Client: My target is a bacterial ribose-phosphate diphosphokinase, or possibly one domain of it: MENYKSHTPVLVDDIISTARTMIETVGHLKRAEMKAPVCIGVHAVFSGNAYRELQDAGTADIVTCNTIPHESNRIDISDILASGLTAVTAQIQKEK

The starting binder is a nanobody: QVQLQESGGGLVQAGGSLRLSCTVSGRTSSYYVDGWFRQAAGKGREFVAAMDSLFGDTYHTDSVKGRFTISKDSAKNTMYLQMNSLKPEDTAVYYCAHRSGLFYYRDEEKYKNWGQGTQVTVSS

The predicted pose of the binder on its target:
Amino acid sequence: MENYKSHTPVLVDDIISTARTMIETVGHLKRAEMKAPVCIGVHAVFSGNAYRELQDAGTADIVTCNTIPHESNRIDISDILASGLTAVTAQIQKEK
Amino acid sequence: QVQLQESGGGLVQAGGSLRLSCTVSGRTSSYYVDGWFRQAAGKGREFVAAMDSLFGDTYHTDSVKGRFTISKDSAKNTMYLQMNSLKPEDTAVYYCAHRSGLFYYRDEEKYKNWGQGTQVTVSS
């Protein structure tokens, strides 16, 4: 109980679009007297004002992958995708 | 600019009640905390109570729990502090304050907008 309150929570989701559910989770962390969380998403859809609203809720940071261009992008997954493509290409060649 | 104006202070005998009002205008965010602080003569300003905008949760410092109640009337843009069972140690200038963001509602330095203060004096 007390020890996790000294750590920064991390909220993870695959898609951040309207951010409403994430903002409600931020509110619950506040109720539990936890630190302001870091929010991590893979796909930075951020419809409407969602990015600004998530910032305004008092999150510590918002970080996303580079699958959709956005100012929050900090995680580059190009190397992972390139490795997967290489492996699939190699498998296709082997089956010919 | 966010502007705040307190009213309702005055002189009251121990055991009595007062209700403070704070009108708030010009809020720029949907996610905020409004609160009450107080400062006794010669002392630092201390947290009294707060209310958040997301769930309407209220928070009170331990010395006022059960005696003070924070509330709001959204139609009038007014926050209230109902103070019951007043004690001489509650004597202070009471300030309402506003901050954006939901976290660290006790931290005075997070509040960027303040009222002018209203004096509450509790006589024995």

How does it sit?

Consultant: It has no reliably predicted placement, so none of its residues can be assigned a contact. All structures and binding verdicts here come from computation, not from experiment. Numbering is sequential along each chain, rather than by an antibody scheme. Each round mutates the parent, meaning the best design so far.

Client: Round 1 puts aromatics into CDR2 and CDR3 with D57W and L102F. What happens?

Consultant: The pair comes out behind in the prediction. The nanobody still has no settled position, so contacts cannot say why.

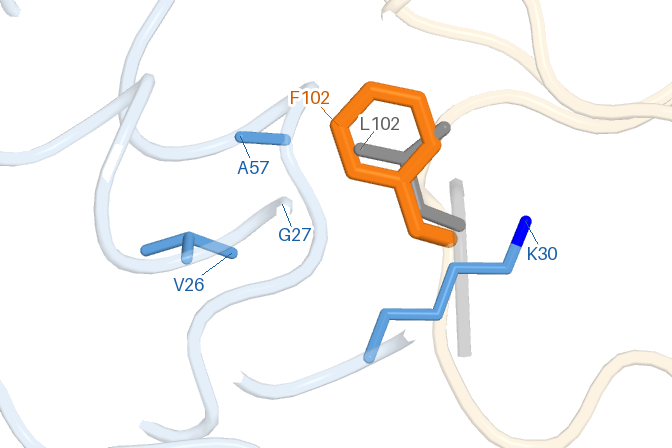
L102F near target V26, G27, K30 and A57, with the old side chain gray, the new one orange and target residues blue. Only one of the repeated predictions is pictured each time, with dashes for its possible hydrogen bonds; a bond that most other predictions lack is treated as absent in the text.

Client: And G101D with L102Y, adding an acid and an aromatic to CDR3?

Consultant: The modelled interface deteriorates. Aspartate restricts a backbone more than glycine does, but without a dependable pose that explanation is a guess.

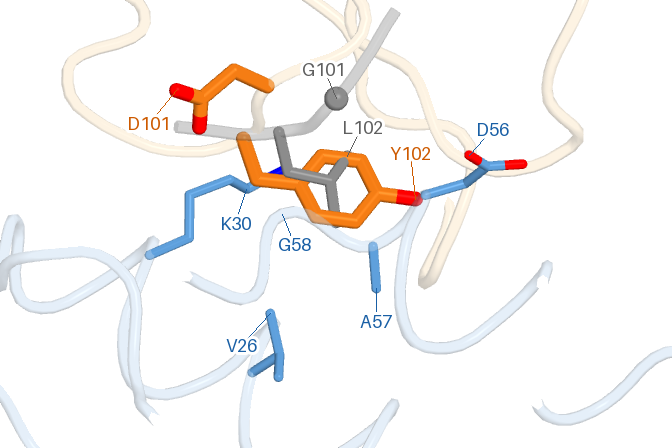
G101D and L102Y near target V26, K30, D56, A57 and G58.

Client: Round 3 makes two tyrosines aliphatic: Y31L in CDR1 and Y104I in CDR3.

Consultant: That comes out behind in the prediction, with the placement still uncertain.

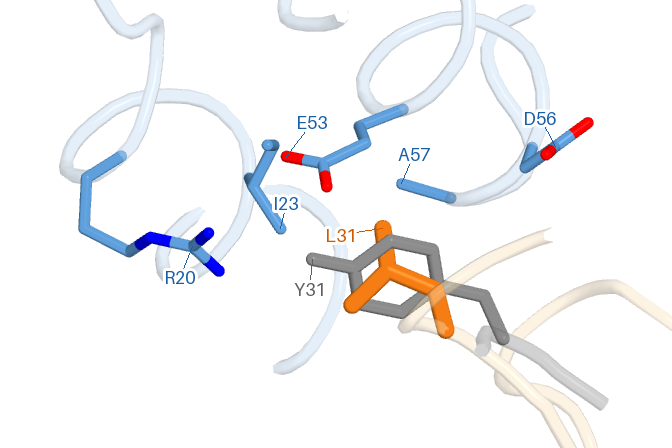
Y31L near target R20, I23, E53, D56 and A57.

Client: What about removing rings with Y31A and, in CDR2, Y59Q?

Consultant: The modelled interface deteriorates, and neither smaller side chain has an identifiable partner.

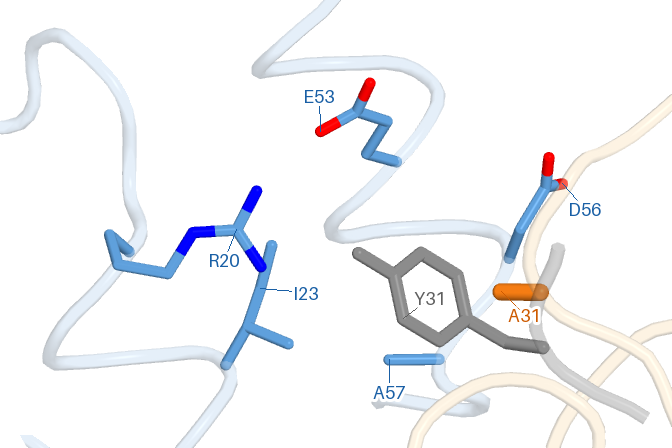
Y31A near target R20, I23, E53, D56 and A57.

Client: Round 5 lengthens an acid with D57E and shrinks a tyrosine with Y104T.

Consultant: The prediction puts it behind the parent. No trustworthy pose emerges to explain that.

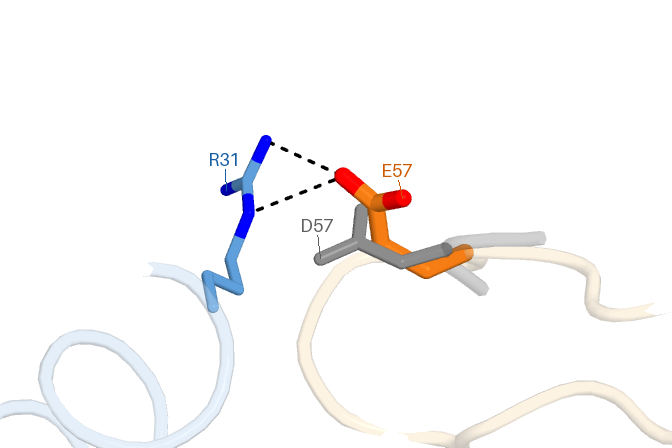
D57E beside target R31.

Client: How do F55P in CDR2 and Y105R in CDR3 fare?

Consultant: They come out behind in the prediction. Proline stiffens a loop and arginine adds positive charge, but with the binder unplaced, neither can be blamed.

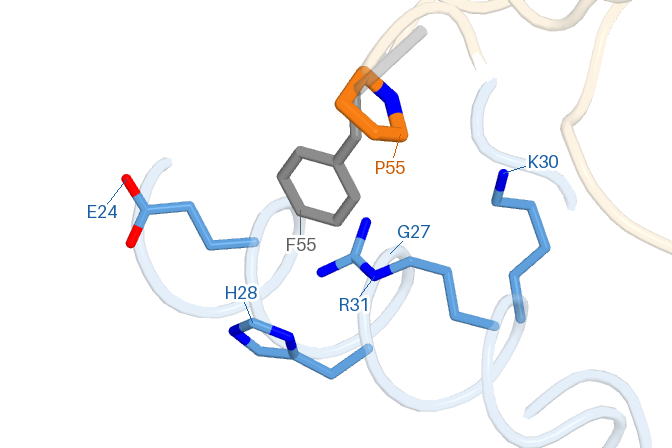
F55P near target E24, G27, H28, K30 and R31.

Client: Round 7 replaces two leucines, with L54E in CDR2 and L102I in CDR3.

Consultant: The modelled interface deteriorates, and where the nanobody sits remains unresolved.

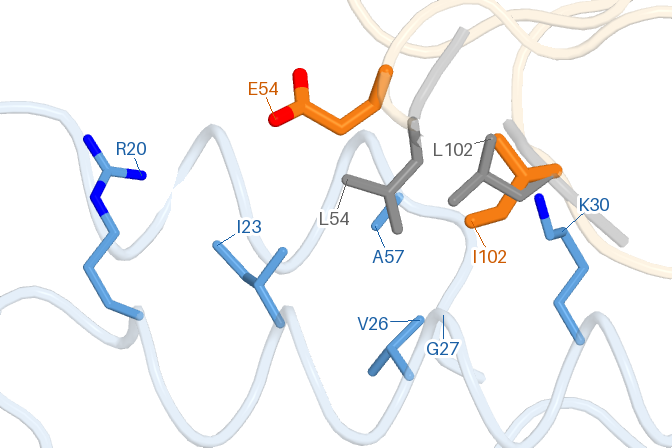
L54E and L102I near target R20, I23, V26, G27, K30 and A57.

Client: Suppose CDR2 becomes more acidic, through D57E and Y59E?

Consultant: That variant comes out behind in the prediction, again with no definite site.

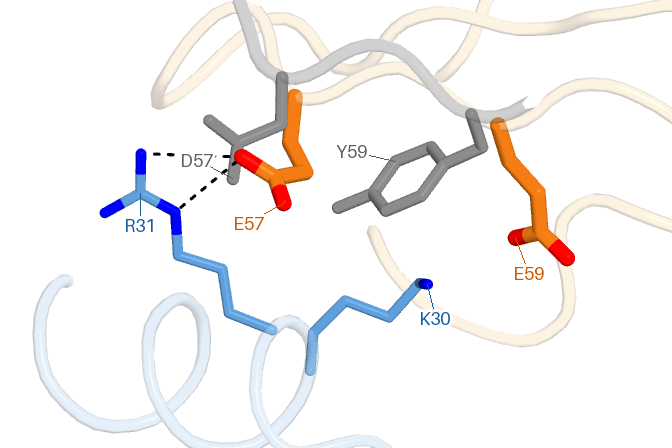
D57E and Y59E near target K30 and R31.

Client: Round 9 combines Y31K, a positive charge in CDR1, with L102Y.

Consultant: The modelled interface deteriorates and the pose stays uncertain. The starting design remains the parent.

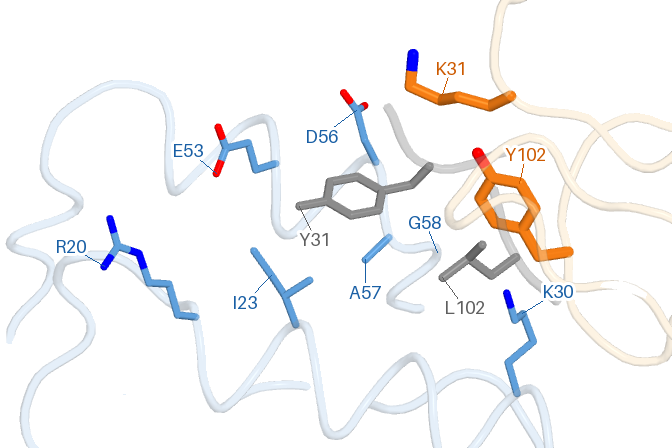
Y31K and L102Y near target I23, K30, E53, D56 and A57.

Client: Round 10 pairs Y31L with F103R in CDR3, both at positions without assigned contacts.

Consultant: The modelled interface improves greatly, and this becomes the parent. A defined pose appears, with binder L31 against target E53, D56 and A57 on a helix. Binder R103 lies against target K30, A36 and G58, and hydrogen bonds to the backbone of target M34 and G58.

Client: Which mutation is responsible?

Consultant: Neither is tested alone. Y31L also appears in round 3 without producing a pose, which points toward the arginine or the combination. Arginine can donate several hydrogen bonds, which plausibly lets it bridge backbone carbonyls in two target loops.

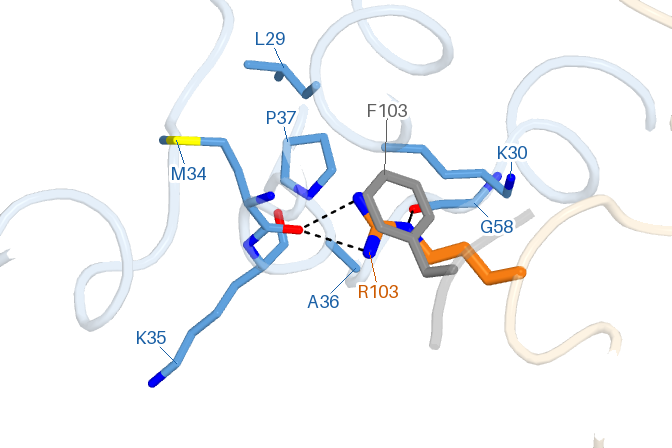
F103R near target K30, M34, A36, P37 and G58.

Client: Round 11 tries G101Q and R103G. Binder G101 only grazes target D56, while R103 makes those loop contacts.

Consultant: It comes out far behind in the prediction, and the defined pose disappears. Glycine has no side chain to supply the hydrogen bonds, a likely cause, though glutamine may also crowd position 101.

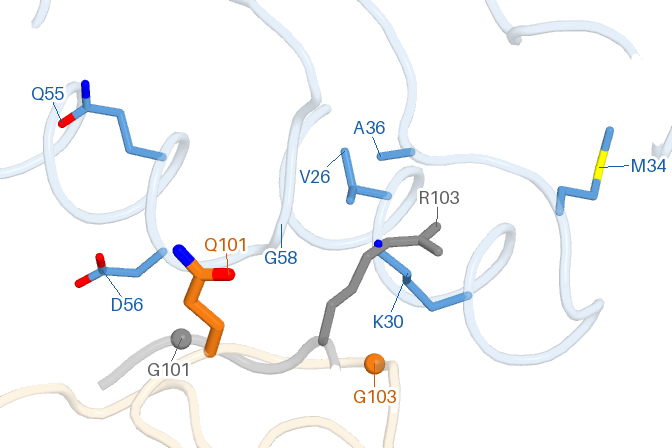
G101Q and R103G near target K30, M34, A36, D56 and G58.

Client: What about R103K, which keeps the charge, with D52T in CDR2? Binder D52 only brushes target K30.

Consultant: The modelled interface deteriorates sharply, leaving no credible placement. Lysine lacks arginine's flat, branched tip, so charge alone may be insufficient. The loss of the binder's D52 could contribute too.

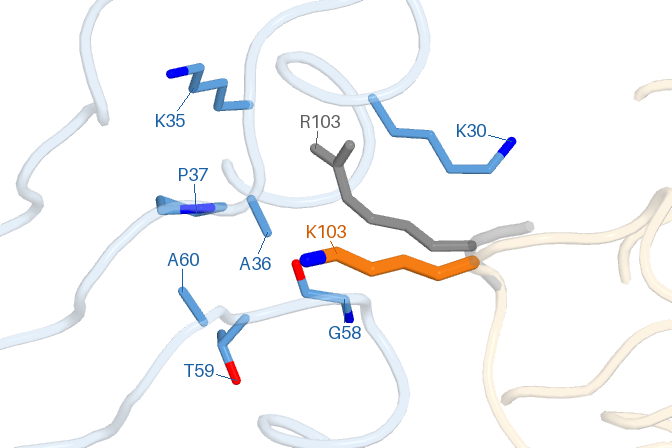
R103K, laid onto the parent's pose, near target K30, K35, A36, P37 and G58.

Client: Round 13 changes CDR1 with S29R and L31I. Binder S29 hydrogen bonds to target D56, and L31 rests on target E53, D56 and A57.

Consultant: This comes out ahead in the prediction, and both mutations carry forward. Binder I31 keeps the same partners. Binder R29 forms a salt bridge with target D56 and packs against target R52, despite their like charges. The salt bridge may outweigh that repulsion, although isoleucine could also fit better.

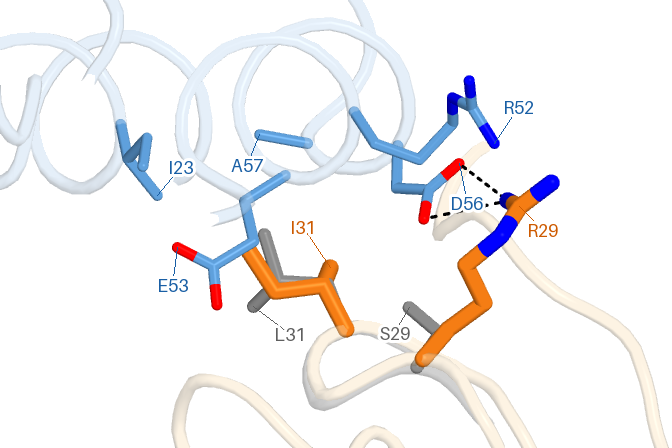
S29R and L31I near target I23, R52, E53, D56 and A57.

Client: Round 14 is F55L with Y105E. Binder F55 lies on target G27, H28 and R31, and binder Y105 on target K30.

Consultant: The modelled interface deteriorates. Binder L55 touches the same residues, and E105 makes a salt bridge with target K30, so the contacts show no obvious loss. Perhaps a flat ring covers the helix surface at target G27 better than leucine can.

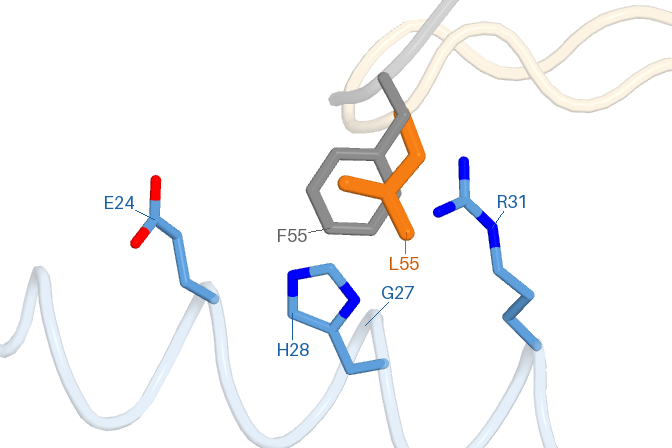
F55L near target E24, G27, H28 and R31.

Client: And Y105E with G101K? The parent has the tyrosine on target K30 and the glycine at the edge of target D56.

Consultant: The prediction puts that far behind. Binder K101 gains a salt bridge with target D56, and binder L54 meets target E24, but E105 has no stable partner. Binder I31 loses target A57, while R103 loses target A36 and its hydrogen bond to target M34. Accommodating lysine probably shifts the binder, costing more than the new bridge provides.

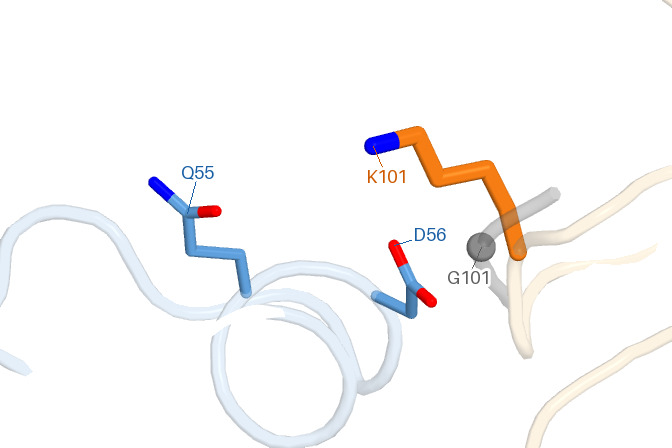
G101K near target Q55 and D56.

Client: Round 16 couples Y105E with Y104G. Binder Y104 has no lasting target contact, and Y105 leans on target K30.

Consultant: The modelled interface improves, making this the parent. Binder E105 forms a salt bridge with target K30, G104 stays out of steady contact, and binder D57 now packs against target R31. Glycine may help CDR3 settle. Since Y105E also appears in two losing pairs, its effect seems to depend on the accompanying mutation.

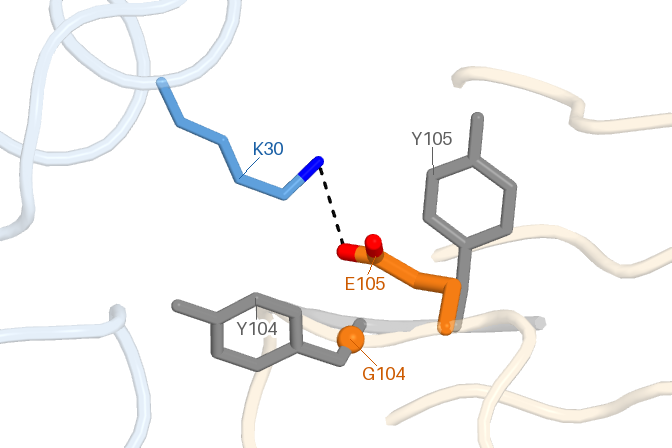
Y104G and Y105E near target K30.

Client: Round 17 tries I31E and D57Y. Binder I31 sits on target E53, D56 and A57, and binder D57 packs and forms a salt bridge with target R31.

Consultant: It comes out far behind in the prediction, with no reliable pose left. Glutamate would face two target acids, and tyrosine gives up a charge pair. Either could account for it.

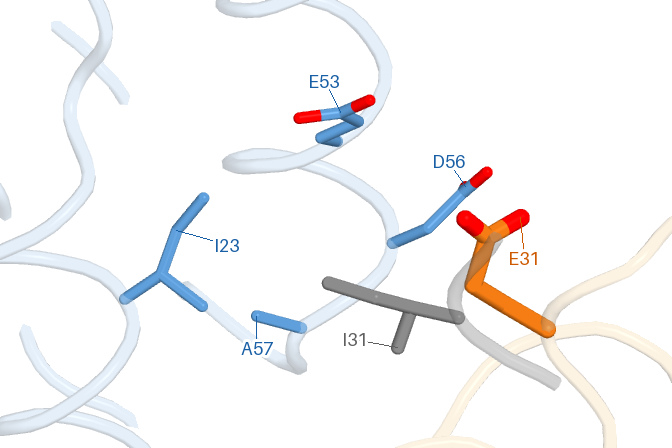
I31E near target I23, E53, D56 and A57.

Client: What about F55M with G101N? The phenylalanine covers target G27, H28 and R31, and the glycine skims target D56.

Consultant: The modelled interface deteriorates. Binder M55 keeps those neighbours, and N101 only brushes target Q55, D56 and G58. Binder L54 reaches target I23, but binder D57 stops packing on target R31. Losing the ring or filling the glycine's space may disturb the fit.

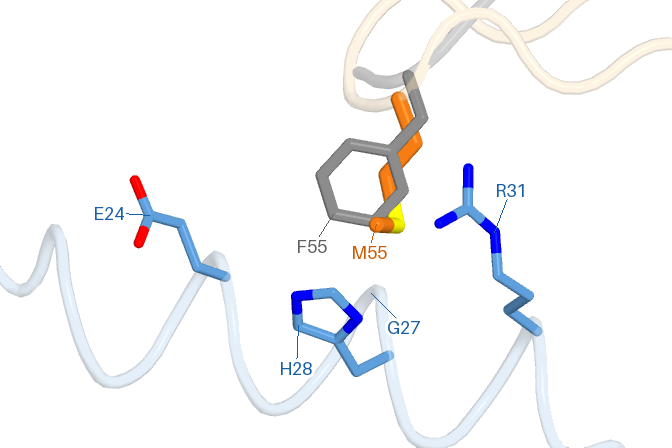
F55M near target E24, G27, H28 and R31.

Client: Which design is best overall?

Consultant: The one from round 16, carrying S29R, Y31I, F103R, Y104G and Y105E. It comes out far ahead of the start in the prediction, though its modelled interface is only moderately confident.

Its sequence is: QVQLQESGGGLVQAGGSLRLSCTVSGRTRSIYVDGWFRQAAGKGREFVAAMDSLFGDTYHTDSVKGRFTISKDSAKNTMYLQMNSLKPEDTAVYYCAHRSGLRGERDEEKYKNWGQGTQVTVSS

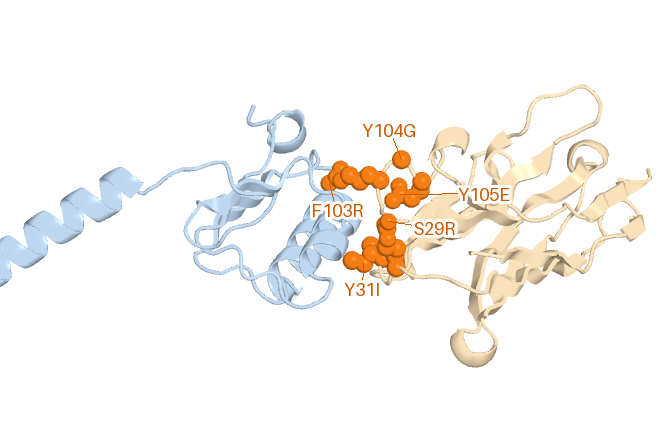
The final complex, with the target pale blue, the binder pale orange and side chains that differ from the start as orange spheres.

Client: So what does this target want from a binder?

Consultant: The predictions favor matching two differently charged helices and reaching the loops beside them. Binder R103 appears central, hydrogen bonding to the backbone of target M34 and G58. At the acidic helix, they favor binder R29 pairing with target D56, and an aliphatic residue at binder position 31 against target E53, D56 and A57. Binder S30 adds a hydrogen bond to target E53, while L102 packs on target K30 and A57 and bonds backbone to backbone with target D56.

At the basic helix, they favor binder acids, with D57 facing target R31 and E105 facing target K30, the latter alongside binder G104. Binder Y59 also hydrogen bonds to target K30, and the F55 ring covers target G27, H28 and R31.

On the binder, they argue against replacing R103, even with lysine, enlarging G101, trading F55 for leucine or methionine, or putting an acid at 31 while removing the one at 57. Every mutation comes in a pair, so these single-position preferences remain inferences.